# Designing a minibinder against an arginase family protein

The surface covered by this binder has two main parts: a helical stretch rich in aromatic residues and leucines, and a beta strand with charged residues near one end. The target is an arginase family protein from Pseudomonadota. The starting design, an 87-residue minibinder, laid its helices over the first part and paired its second strand with the other.

Target sequence: MASNSNKTLRLLFPQWQGGNNAPYFFGAQLLSWLAPETNGPVEEVHVAKPDGQPLQVENGIVARSALLEQLAHAQHLIQKHQPDRMVILGGDCLVDLAPFAYLN

Starting binder: QTALEKLMKEFKEDPEEFLEFLEKLNEEEKEEVLKDFSSAITKILKELKEIEEKEADKDKIEIYVFTLEVNGDEVHFNVFILTKPSN

Predicted starting complex, target first:
């Protein structure tokens, strides 16, 4: 059985706080909805929905706690699947941090 | 008003209701939304399943960033395809 070769994880990562821009959430969710079905694993990083309230600055980083929690969740999902390849439907430009860290 | 503009308006009013609204749309309505996207985006979305099932090209990183203007707002769409390095 070749169950471990070419394992691809599709990761929905609707992070918007890294760009401080709520439409990043909209774009990621829309991409995931439009994407065709896959035979491989699909996971979603839990990201708080935008609510119109300004993001808080924490130790000089906008939304620091939320970004760290989302990073940790992404790392957990990636470790769970041990993929050879990831397809990330994002989200702001910080969504690739955990994937890059995993691949190195 | 385009389908994408209607969806963005729903999102701005209530993101929770927006997600529920998406779940109710059928395939014909999904195709109407796709018409508001560029052909490059729709091509990559249609091919995504085949890309995910292909043998991975080692050391390959692909980043697709697309922008659309919707009611004066820029919306960014990002697809990252990251494969384990070979060495």
């Amino acid at each position: 059985m070749a169950s471990n070769s070419n394992k691809t994880l599709r990761l929905l990562f609707p992070q918007w706080q890294g760009g401080n821009n709520a439409p990043y959430f909209f774009g990621a969710q829309l991409l995931s909805w439009l994407a065709p079905e896959t035979n491989g694993p699909v996971e979603e990083v839990h990201v708080a929905k935008p609510d119109g309230q300004p993001l808080q600055v924490e130790n000089g980083i906008v939304a620091r706690s939320a970004l760290l929690e989302q990073l940790a969740h992404a790392q957990h999902l990636i470790q769970k699947h041990q993929p050879d390849r990831m397809v990330i439907l994002g989200g702001d430009c910080l969504v690739d941090l955990a994937p890059f860290a995993y691949l190195n | 008003q385009t389908a994408l503009e209607k969806l963005m308006k729903e999102f701005k009013e209530d993101p929770e209701e927006f997600l529920e609204f998406l779940e109710k749309l059928n395939e014909e309505e999904k195709e109407e939304v796709l018409k508001d996207f560029s052909s490059a985006i729709t091509k990559i979305l249609k091919e995504l399943k085949e890309i995910e099932e292909k043998e991975a090209d080692k050391d390959k990183i692909e980043i697709y960033v697309f922008t659309l203007e919707v009611n004066g707002d820029e919306v960014h769409f990002n697809v990252f395809i990251l494969t384990k390095p070979s060495n």

All structures and binding effects described here were inferred by computation, and none was observed in an experiment. Each mutant was compared with the parent sequence, meaning the best design up to that point. Swaps always refer to the binder.

## Helices 2 and 3 and the second strand

L19E, in helix 2, left predicted binding essentially unchanged. The leucine had rested against the target's F25, Q29 and K49, whereas glutamate only grazed Q29. New contacts, including a hydrogen bond from the binder's E16 to the target's K49 backbone, may have offset the loss. The swap was not kept.

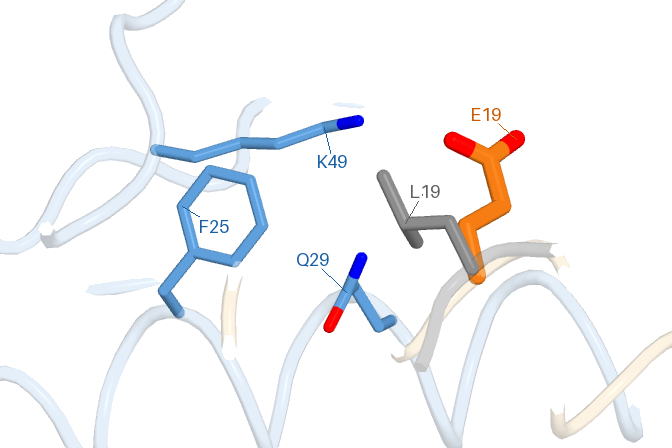
L19E beside the target's F25, Q29 and K49, with the old side chain in gray, the new one in orange and target residues in blue. The close-ups each come from a single predicted structure, whose polar contacts are dashed; some don't hold up in repeat predictions, and the text doesn't count them.

N78Q/V79M, in the second strand, made no appreciable difference to predicted binding. N78 had hydrogen-bonded to the backbone of the target's G90 and G91, and V79 had touched its L89. Neither replacement held a lasting contact, so the contacts do not explain the tolerance. The parent sequence stayed.

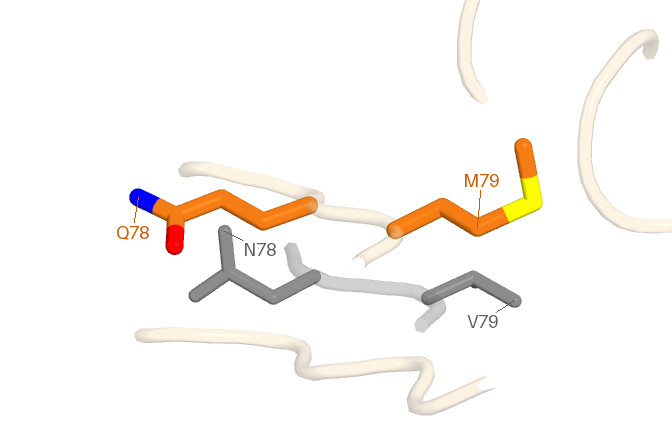
N78Q/V79M, with the old binder overlaid on the new pose and no target residue near enough to draw.

With V79W, predicted binding was again about level. The bulky tryptophan lost the valine's contact with the target's L89, and the binder shifted. Its L7 and M8 left the target's F26 while its P15 moved in. Like the previous mutant, this one suggested that position 79 need not touch L89. It was set aside.

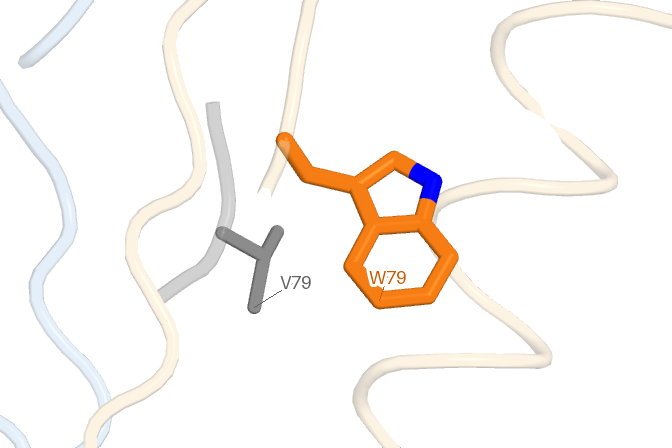
V79W, with the old binder overlaid on the new pose and no target residue within drawing range.

K30Q, in helix 3, had no clear effect on predicted binding. Lysine had hydrogen-bonded to the backbone of the target's W33 and leaned on both W33 and L34. The shorter glutamine kept only the packing against W33, which suggests that the hydrogen bond contributed little. Lysine was retained.

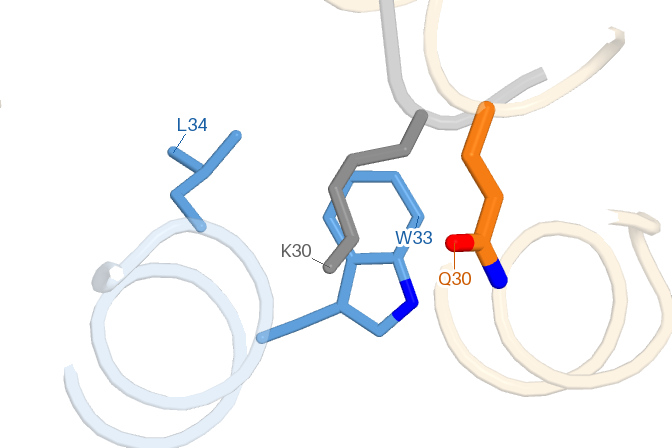
K30Q next to the target's W33 and L34.

## Around the target's R85, L34 and F26

E10V/T83D was predicted to boost binding. Position 10, in helix 1, had no persistent contact with the target as either residue. At the end of the second strand, T83 had simply rested against the target's R85, and aspartate added a salt bridge to that contact. Pairing a carboxylate with the arginine is the likelier source of the gain, although neither swap was tried alone. This mutant became the parent sequence.

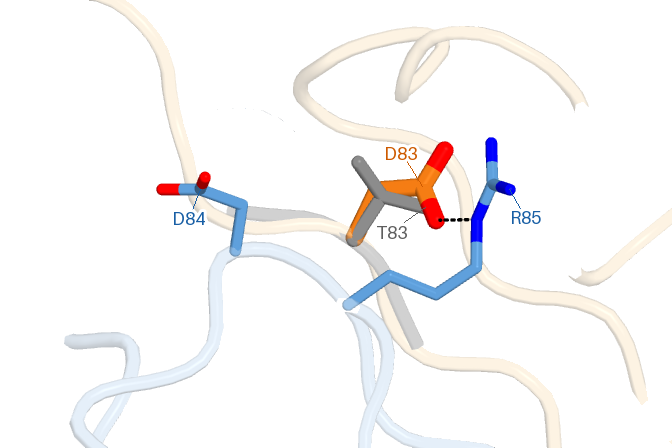
T83D with the target's D84 and R85.

L45N, in helix 4, sharply reduced predicted binding. Leucine had sat against a nonpolar patch formed by the target's L31, L34 and A35. Asparagine instead hydrogen-bonded to the L34 backbone and touched P36, while the binder's E52 lost its hold on the target's T8 and T38. A small polar amide was probably a poor substitute for hydrophobic packing here, and the swap was dropped.

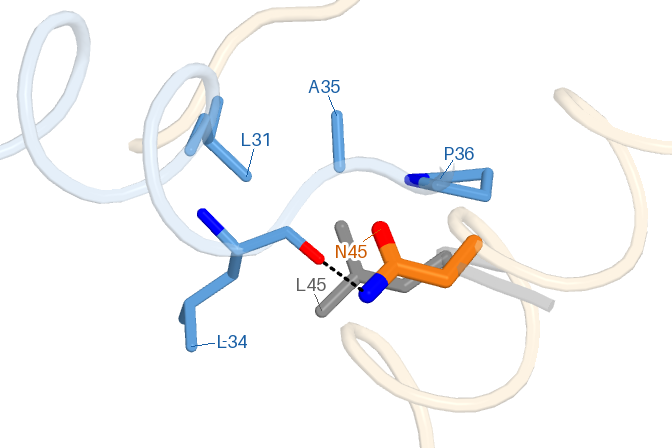
L45N among the target's L31, L34, A35 and P36.

F11L, in helix 1, was predicted to diminish binding greatly. The phenylalanine ring had spanned the target's A22, F25, F26 and P50, but leucine reached only F26. The binder's L4, L7 and M8 also came away from F26. The broad ring seems to have both filled this site and held the rest of the helix in place, so it stayed.

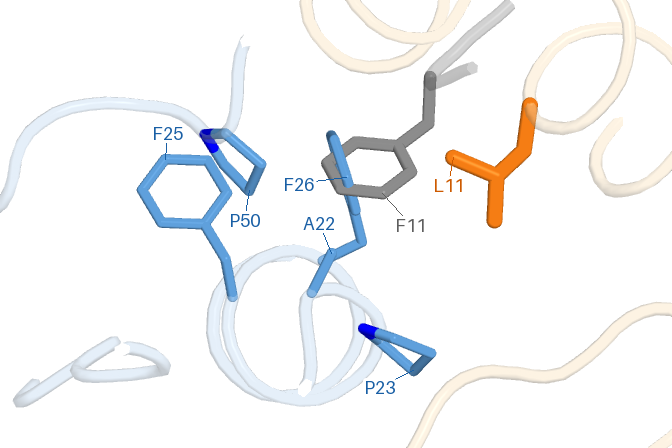
F11L with the target's A22, P23, F25, F26 and P50.

Predicted binding fell steeply with F18M, in helix 2. Methionine preserved the phenylalanine's contact with the target's F26 and even reached L30. However, the binder's L4 and L7 lost F26, and its F11 lost the target's F25. A rigid ring may organize this hydrophobic cluster in a way that a flexible chain cannot. The mutant was discarded.

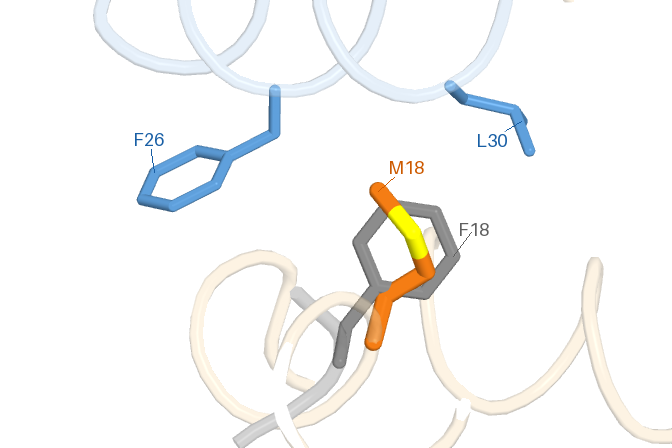
F18M near the target's F26 and L30, with the old binder overlaid on the new pose.

## Helix 4 and other sites along the interface

I51A, in helix 4, improved predicted binding. Both residues hydrogen-bonded through their backbone to the target's R85, so the changes lay nearby. The binder's L48 gained the target's A35 and V87, and its K49 reached the target's P36, although its E52 gave up hydrogen bonds to T8 and T38. Removing bulk may have let the helix settle more snugly. The swap joined E10V/T83D in the parent sequence.

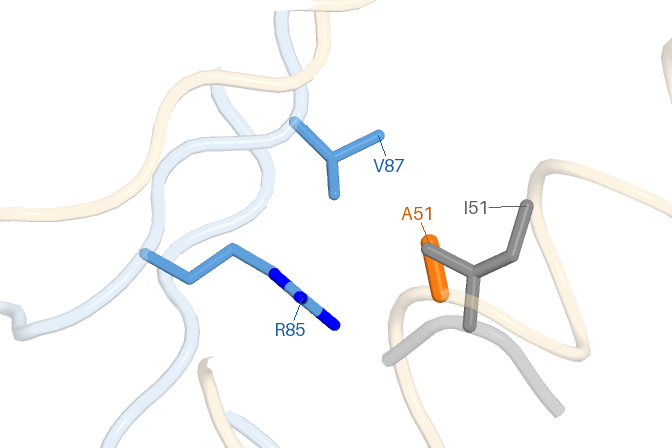
I51A beside the target's R85 and V87.

For E52Y/V75I, predicted binding was strongly reduced. In helix 4, glutamate had formed a salt bridge with the target's R10 while touching T8 and V87. Tyrosine kept those neighbours, added T38 and hydrogen-bonded to R10, but lacked the negative charge. In the second strand, V75 had contacted the target's F26, whereas isoleucine merely brushed P23 and G27. The binder's L4 and L7 lost F26 too. Either swap could have been responsible, and neither was kept.

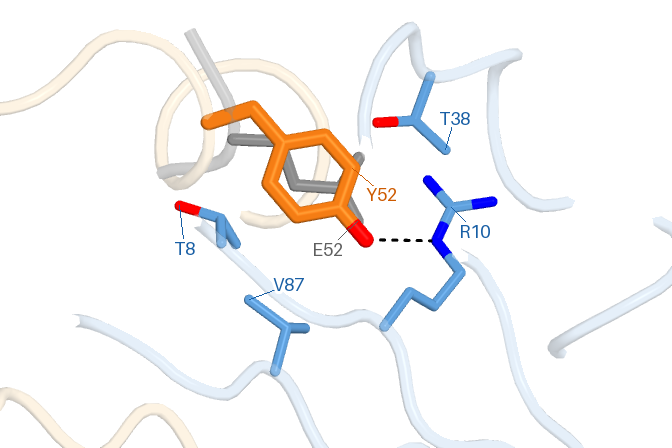
E52Y with the target's T8, R10, T38 and V87.

F21Y, in helix 2, left predicted binding much as it was. Neither ring made sustained contact with the target, so the added hydroxyl presumably had little to gain or disturb at the interface. The parent sequence kept phenylalanine.

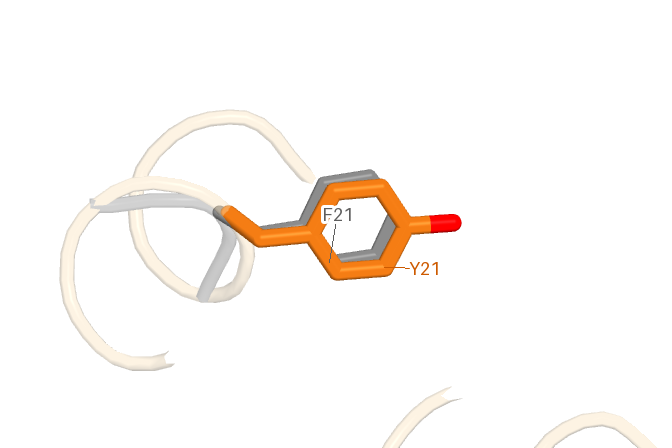
F21Y, with no target residue close enough to show.

E52Y/H76E was predicted to diminish binding severely. Tyrosine again replaced the salt bridge to the target's R10 with a hydrogen bond, this time also losing V87. Position 76, in the second strand, lay against the target's Y24 as either histidine or glutamate. The similar outcome of both E52Y mutants points to the lost charge pair, though that swap was never isolated. This pair was also rejected.

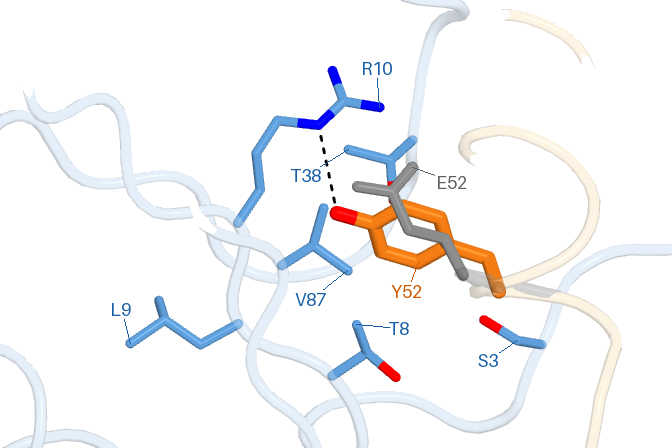
E52Y surrounded by the target's S3, T8, L9, R10, T38 and V87.

A56V, in the loop after helix 4, reduced predicted binding. Alanine had touched only the target's D84, while valine reached N6 and R85 as well. No contact was lost to explain the decline, but a branched, nonpolar side chain may fit poorly among these polar residues. Alanine remained.

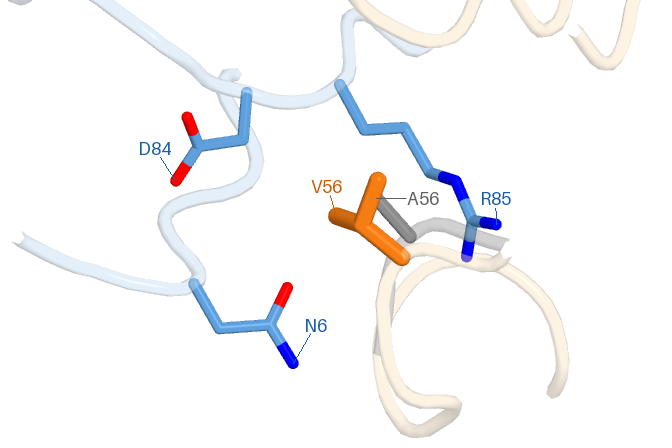
A56V beside the target's N6, D84 and R85.

## The paired strand and the loops near W33 and L34

F77Y/N78M, in the second strand, brought a large reduction in predicted binding. Tyrosine sat against the target's G27 and L30, as phenylalanine had. Methionine kept the backbone pairing with the target's G90 and touched C93, but lost asparagine's hydrogen bond to G91. Since N78Q/V79M had tolerated losing that bond, a hydroxyl in the nonpolar site at 77 is a plausible culprit, although methionine could also have been unsuitable. Neither swap was carried forward.

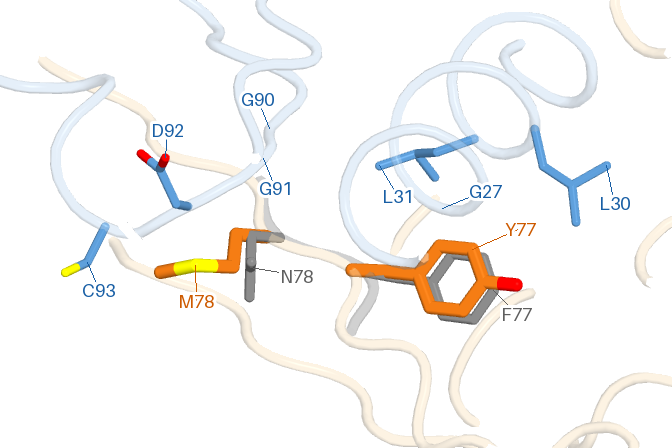
F77Y/N78M with the target's G27, L30, L31, G90, G91, D92 and C93.

Predicted binding was roughly unchanged by F37H, in the loop after helix 3. Phenylalanine had covered the target's L30 and L34, while the more polar histidine found no stable partner. This ring was apparently more dispensable than those at 11 and 18. The swap was not adopted.

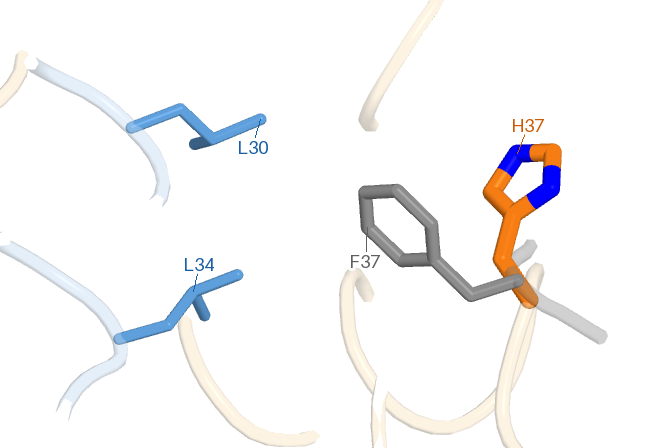
F37H near the target's L30 and L34.

F80H, in the second strand, was predicted to diminish binding substantially. Phenylalanine had nestled against the target's I88 and V95, with its backbone paired to I88. Histidine lost all of this and hydrogen-bonded to the target's D96 instead. The binder shifted, and its E62 paired with the target's M86 backbone and formed a salt bridge to R85. These polar contacts apparently could not replace a hydrophobic anchor, and phenylalanine was retained.

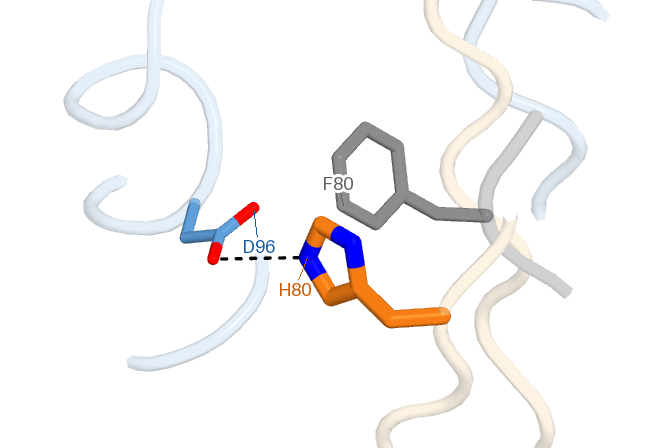
F80H and the target's D96, with the old binder overlaid on the new pose.

With L25F/E74K, predicted binding dropped heavily. Position 25, in the loop after helix 2, contacted the target's W33 as either residue. In the second strand, E74 had skimmed the target's N21 and P23, and lysine skimmed only P23. Farther away, the binder's L48 lost the target's A35 and P36. These modest changes do not show whether added bulk or reversed charge was at fault. The parent sequence stood.

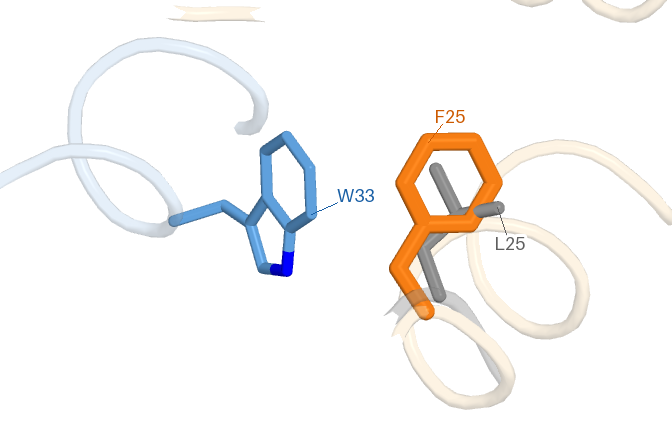
L25F against the target's W33.

## What the target wants from a binder

The best design overall was E10V/I51A/T83D. Its predicted binding was greatly improved over the start, and its interface was modelled with confidence.

Final binder: QTALEKLMKVFKEDPEEFLEFLEKLNEEEKEEVLKDFSSAITKILKELKEAEEKEADKDKIEIYVFTLEVNGDEVHFNVFILDKPSN

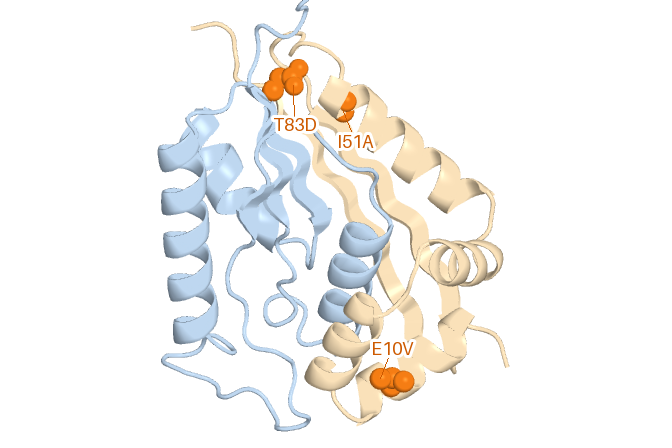
The final complex, with the target in pale blue, the binder in pale orange and the side chains that differ from the start as orange spheres.

The predictions favored hydrophobic anchors on both parts of the surface. These were phenylalanines at binder positions 11 and 18 around the target's F26, leucine at 45 beside its L34, and phenylalanine at 80 against its I88 and V95, where the strands paired. Small residues were preferred at binder positions 51 and 56.

Acidic side chains facing the target's arginines also appeared favorable, with the binder's E52 opposite R10 and its D83 opposite R85, though that evidence came only from paired swaps. Binder positions 19, 21, 30, 37 and 79 tolerated the replacements tried. The predictions argued against trading the aromatic rings at 11 and 18 for aliphatic chains, placing polar residues at 45 or 80, or accepting a new hydrogen bond at the cost of hydrophobic packing or a salt bridge.